A lysine set between two glycines marks one loop of the binding site on this target, a GAF domain-containing protein from saccharomyceta. Around it lie other loops and a stretch of helix that offers the small side chains of alanine and serine.

The target sequence, which may be a single domain of the protein, is: MVHADSSSFAAGVNKTAAYDQIIEQAEALFDGQRNWVCNTANAASLLWHAYHALPSPSNKVNWAGFYIADPSREHHLILGPFQGKVACQTIQFGKGVCGAAASSRATQLVPDVEKFAGHIACDGDSKSEIVVPIVAEDRVVAIIDIDCAVKNGFDEEDRAKLEKLAVVLASACDW

The starting design, a minibinder of 80 residues, is: VPPRLDPNFILLYARAVAEDFAEEYRRRHGSRTRSRRFQRELAAEVRRATFETFRVPIQDGRATEAEVEAAVRRAVAEQQ

The predicted pose of the binder on its target:
Amino acid sequence: MVHADSSSFAAGVNKTAAYDQIIEQAEALFDGQRNWVCNTANAASLLWHAYHALPSPSNKVNWAGFYIADPSREHHLILGPFQGKVACQTIQFGKGVCGAAASSRATQLVPDVEKFAGHIACDGDSKSEIVVPIVAEDRVVAIIDIDCAVKNGFDEEDRAKLEKLAVVLASACDW
Amino acid sequence: VPPRLDPNFILLYARAVAEDFAEEYRRRHGSRTRSRRFQRELAAEVRRATFETFRVPIQDGRATEAEVEAAVRRAVAEQQ
């Protein structure tokens, strides 16, 4: 159980309110800060603490973070800031849930990773996943990747709110 | 004007699905990638996964069913 004293979310907060707080606090933190390392690190922390203040299934999130377009390798992403256990260092476009999000430029909301074609199991404890591409200047600059230890960890509200956060990040950072 | 999705990204995805399927099939059944069963299952899985993944881009007008079908057919053919 996680109770954050800093970046804290009120007891009894619902998912809508938690996401609204994430976005409000993110916008405040990003104001005057263009560095993507800084901004994605803060965003990962906000997401992590918000999920762990929510009831199941959201409190079963076991990874929340970012992959960034790899400047040295076309059609690849490299591990960015995150919360959770160590993860895959690189992602190829088209491969796995993350690669599918990058290739399609569309959110991948996956209720059961074991049923996803080509799932890459960087952490065998993950059962569901949501991946949201961050698109700037007509290219994928990053992805938001969140894993949950139980099936059906994410729903359409997670999609909508995370897509909003992706838009905020796209405009707030120098990529 | 919303940007059209580059068809090469559809092919990259379909190809990845096909390659992963073929590798897993080979691991389970040996190197029998020319059997009728392999070809049927490969085609079904590549088609299913690729259309599912690109459903939203199609709905949004950023890709077409024809583009997705072409990528699927190409990826399947490459495993023959």

The binder's first helix runs past that lysine, K95, and also reaches the target's H75, F93 and A117. Its second helix rests on the target's S103, S104 and A106. Nothing here is measured in a laboratory: both the structures and the effects of mutations are computed.

The first mutant is L5Q+Y13L. The binder's L5, in the opening loop, lies against target S104 and R105, while Y13, in the first helix, covers target G94 and A100. The pair is predicted to destabilize the complex. No reliable bound structure emerges. Either a more polar residue at position 5 or the loss of the ring at position 13 could be responsible.

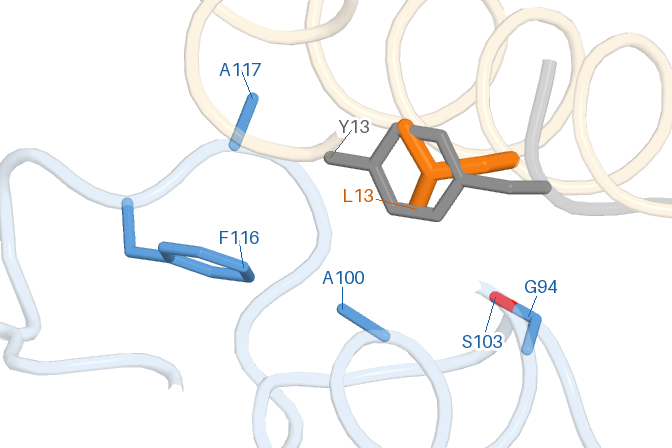
Y13L is shown beside target G94, A100, S103, F116 and A117, with the old side chain gray, the new one orange and the target's residues blue. These views use one predicted model apiece and draw its polar contacts as dashes; some don't hold up in repeat predictions, and the text doesn't count them.

L12V shortens a first-helix leucine that leans on target H75. The modelled interface deteriorates relative to the starting design, and the binder's placement becomes uncertain. Valine may fall short of the histidine, and its branch next to the backbone also suits a helix less well.

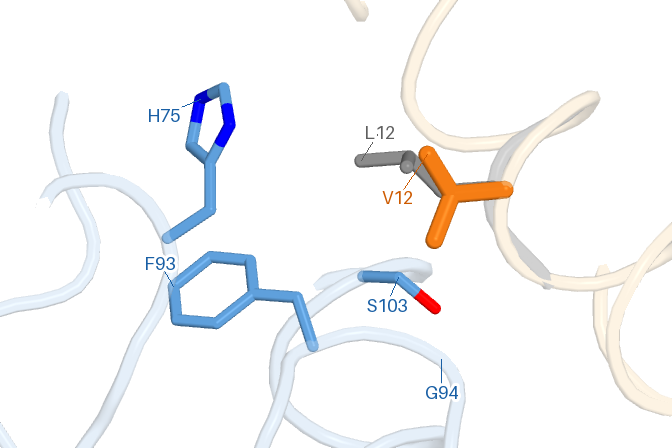
L12V appears with target H75, F93, G94 and S103.

L12A cuts the same neighbour of H75 back to a methyl group. The predicted effect is strongly negative, again without a dependable structure. Alanine is a good helix former, so the order of leucine, valine and alanine suggests that nonpolar bulk is what counts here.

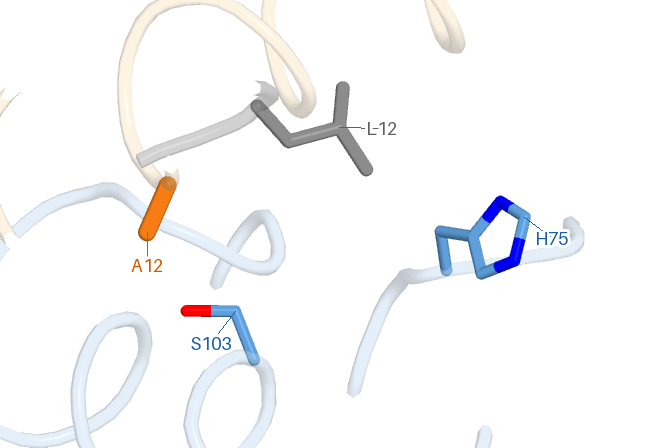
Target H75 and S103 are drawn around L12A.

F9Q puts a neutral amide in place of a first-helix ring that sits among target H75, F93 and S103. This mutation is predicted to destabilize the complex severely. The new contacts cannot be read with confidence, but glutamine probably gives up the ring's broad contact without supplying a comparable attraction.

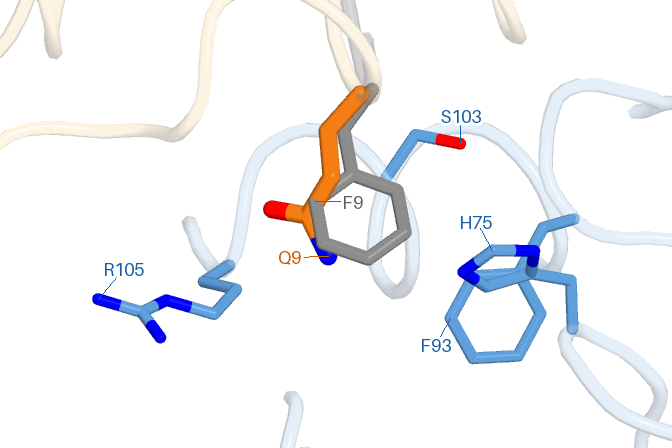
F9Q is shown among target H75, F93, S103 and R105.

On the second helix, V56F enlarges a residue that touches target A106. The predicted effect is about neutral, and the starting design is retained. The binder shifts, with F56 meeting target L109, E156 and R159, and binder R55 forming a hydrogen bond to the L109 backbone. Binder F9 trades target H75 for R105 and binder F54 picks up A106, but L5 leaves both its partners. The gains and losses appear to cancel.

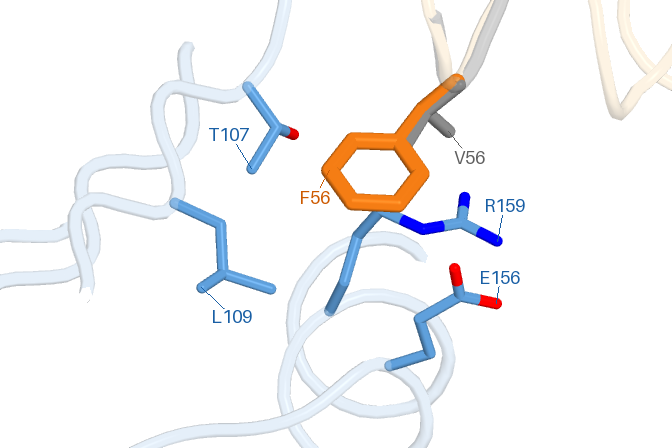
V56F is shown with target T107, L109, E156 and R159, the old binder overlaid on the new arrangement.

L5Q+R62P alters two binder loops that converge on target S104: L5 contacts it along with R105, and R62 forms a hydrogen bond to its backbone. The modelled interface deteriorates sharply, leaving no trustworthy arrangement. Proline cannot donate that hydrogen bond and may distort the loop, although its share cannot be separated from that of L5Q.

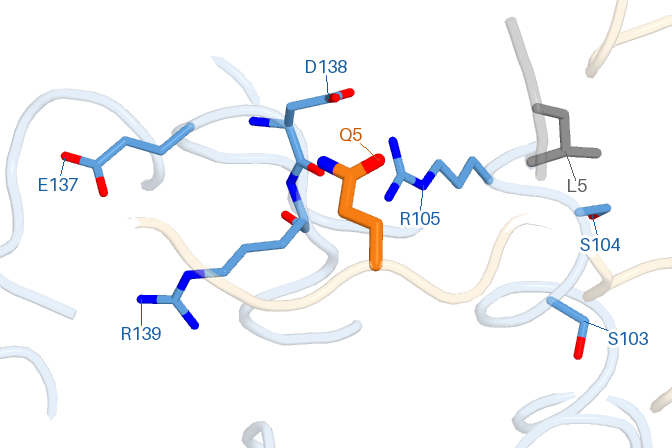
L5Q, overlaid on the earlier design's position, appears with target S103, S104, R105, E137, D138 and R139.

D20I+F54E changes both helices. The binder's D20 forms a salt bridge with target K95 and touches G118, while its F54 lies across target S103 and S104. Together the mutations have a large negative predicted effect. With no settled structure to inspect, two explanations remain plausible: the loss of a charge pair, and the cost of drawing a carboxylate out of water into the ring's former place.

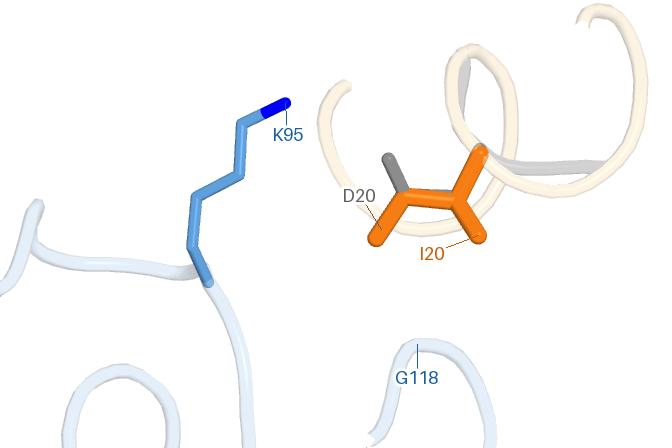
D20I, overlaid on the earlier design's position, appears with target K95 and G118.

N8E adds a negative charge to the first helix, at a position with no consistent target contact. It is predicted to stabilize the complex, and this mutant becomes the best design so far. E8 only grazes target H75, so contacts do little to explain the gain. Glutamate near the start of a helix generally favors the helical fold, which may contribute.

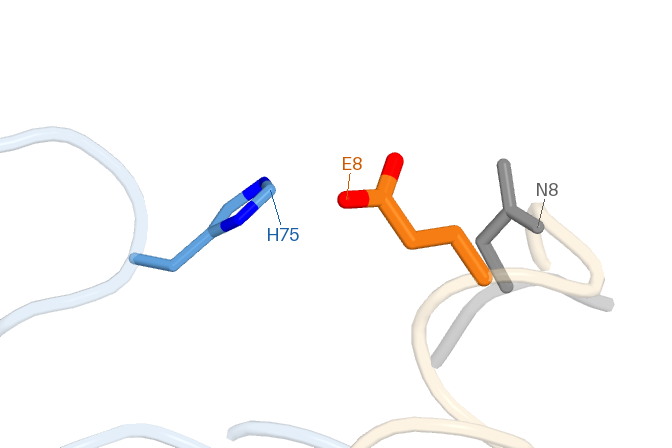
N8E is shown beside target H75.

With E8 carried forward, F54L replaces the ring over target S103 and S104 with a smaller, branched hydrocarbon. The modelled interface deteriorates greatly, and the binder can no longer be placed reliably. Nonpolar character alone seems insufficient, perhaps because a flat ring covers the two serines in a way that leucine cannot.

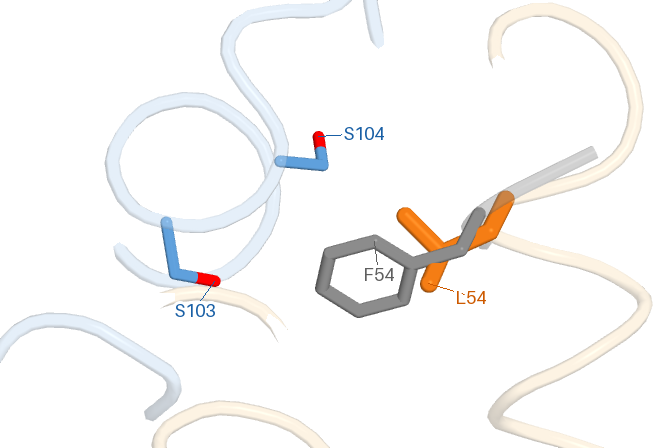
Target S103 and S104 are drawn next to F54L.

F9E substitutes an acid for the ring that contacts target H75, F93 and S103. The modelled interface holds roughly level, and F9 stays in the best design so far. E9 still lies against H75 and F93, and makes a hydrogen bond to H75, a backbone hydrogen bond with S103 and a salt bridge with target R105. Elsewhere, binder E8, A16 and R62 gain contacts while V17 and V56 lose theirs. The charge may compensate for the missing ring as neutral glutamine could not, although F9Q lacks E8 and so is an imperfect comparison.

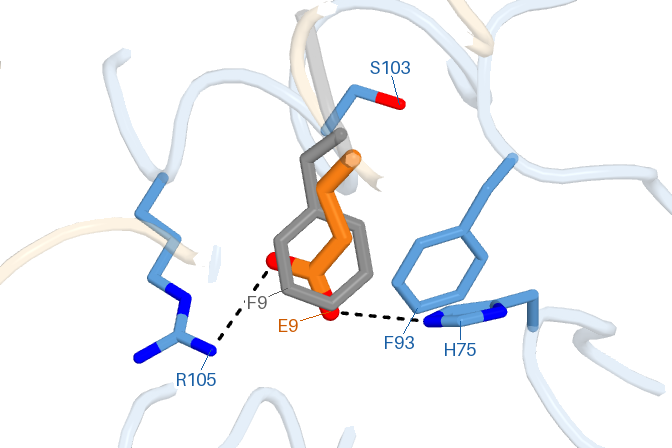
F9E is shown among target H75, F93, S103 and R105.

T53V exchanges a hydroxyl for a methyl group on the second helix, where threonine just brushes target A100, S104 and Q108. The predicted effect is positive, and V53 joins E8 in the best design so far. Valine settles against target A100 and F116, and binder R62 gains a hydrogen bond to the backbone of target R105. Since the two side chains are nearly the same shape, the likely cause is a better chemical match to a nonpolar patch.

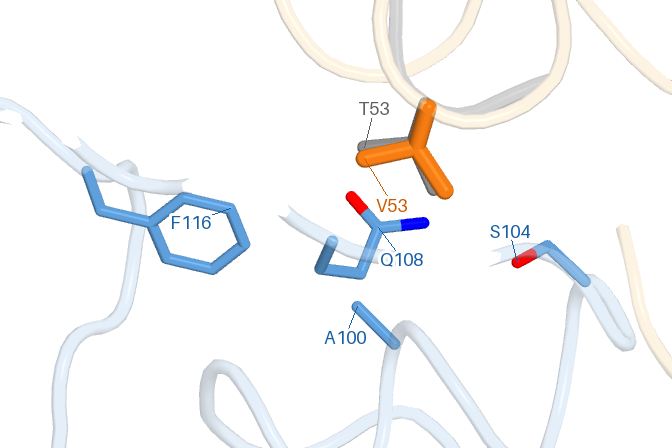
T53V appears with target A100, S104, Q108 and F116.

V17S+F54Q makes two binder residues polar: V17, which meets target A117 from the first helix, and F54, the ring over S103 and S104. The combination is predicted to destabilize the complex greatly and yields no credible bound structure. That fits the other replacements of F54, but the loss of valine's nonpolar contact could also contribute.

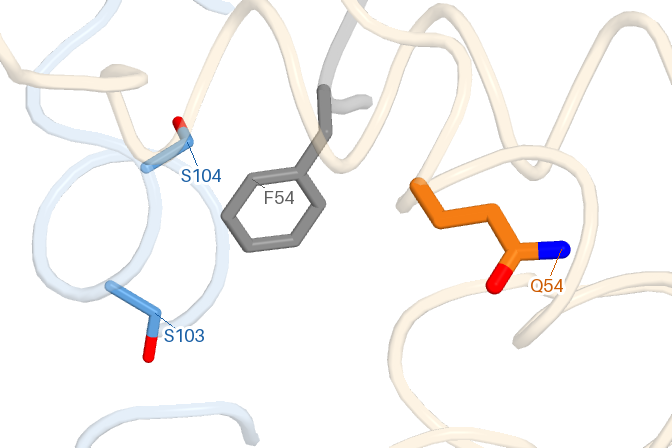
F54Q, overlaid on the earlier design's position, appears with target S103 and S104.

R48S removes a long, positive side chain on the second helix that makes only glancing contact with target A117. The predicted effect is negligible, and the mutation is not kept. Serine finds no lasting partner, and binder V17 slips off A117. The arginine apparently adds little at this edge of the site.

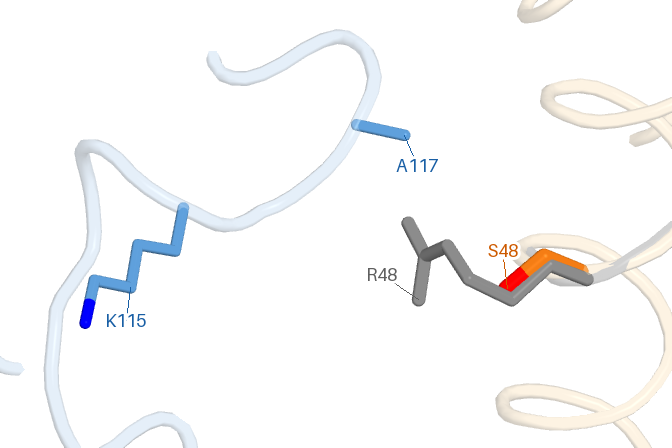
R48S is shown near target K115 and A117.

A16W+R48L pairs another replacement of that peripheral arginine with a large ring on the first helix, where A16 touches target K95. The modelled interface improves, and both mutations enter the best design so far. W16 spreads over target G94, K95, G118 and I120 and forms a hydrogen bond to the G118 backbone, whereas L48 has no persistent contact. Binder Y13 gains contact with target F116 and a hydrogen bond to the A117 backbone. In exchange, binder L12 leaves H75 and binder E19 loses its salt bridge with K95. Glycines leave backbone open to a broad ring, which makes tryptophan the likelier contributor, but neither mutation is tested alone.

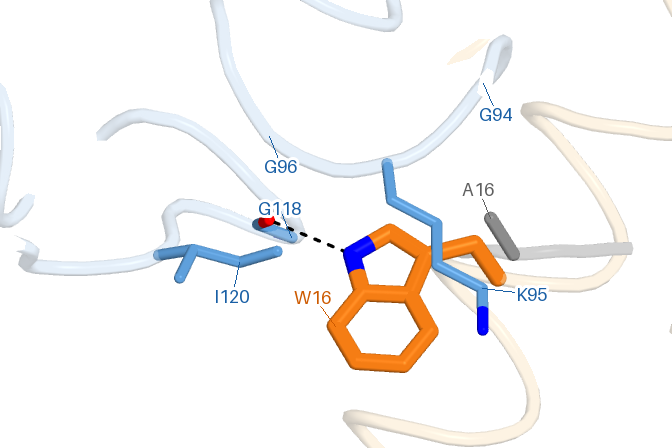
A16W is shown among target G94, K95, G96, G118 and I120.

V53T restores threonine where valine now contacts target A100, Q108 and F116. The predicted effect is strongly negative, so valine stays. T53 merely skims target A100, S104 and Q108, and binder Y13 loses both its F116 contact and its hydrogen bond to A117. Valine thus seems to support the tyrosine as well as to fill the nonpolar patch, which may explain why this loss exceeds the earlier gain.

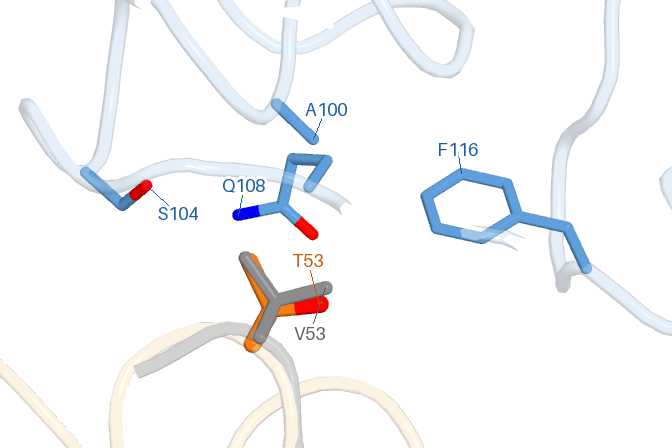
V53T appears with target A100, S104, Q108 and F116.

The best design overall carries N8E+A16W+R48L+T53V, and its confidently modelled interface is far better than that of the start. Its sequence is: VPPRLDPEFILLYARWVAEDFAEEYRRRHGSRTRSRRFQRELAAEVRLATFEVFRVPIQDGRATEAEVEAAVRRAVAEQQ

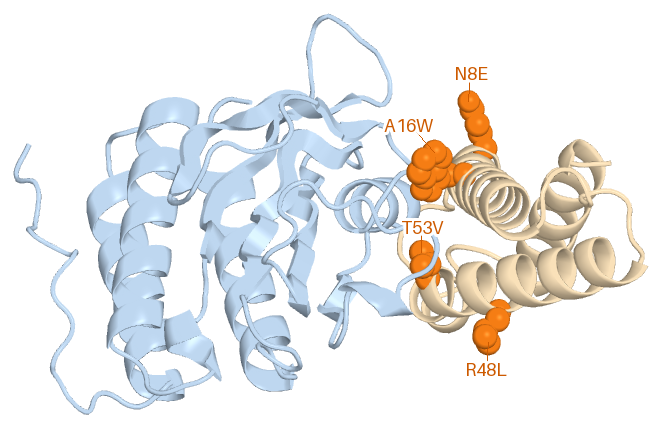
The whole final complex is shown with the target pale blue, the binder pale orange and the side chains that differ from the start as orange spheres.

Against this target, the predictions favor aromatic rings laid over small residues and exposed backbone. On the binder's first helix, Y13 covers target G94, A100 and F116, and W16 spans the loops bearing K95 and G118. Each adds a hydrogen bond to the target backbone, though neither is varied alone. Position 12 does best with the bulk of leucine. Position 9 accepts phenylalanine or, alongside E8, a glutamate that pairs with target R105, and E8 is favorable in its own right for less clear reasons.

On the second helix, the predictions favor a nonpolar valine at position 53, against target A100 and F116, and phenylalanine at position 54, over S103 and S104. The binder's L5, V56, P57 and R62 surround the target segment from S104 to A106, with R62 bonding to its backbone. Positions 48 and 56 tolerate the replacements tried. The changes to avoid are a smaller residue at 12, glutamine at 9, threonine at 53 and loss of the ring at 54. Mutations at 5, 13, 17, 20 and 62 also call for caution, although their predicted penalties are seen only in paired changes.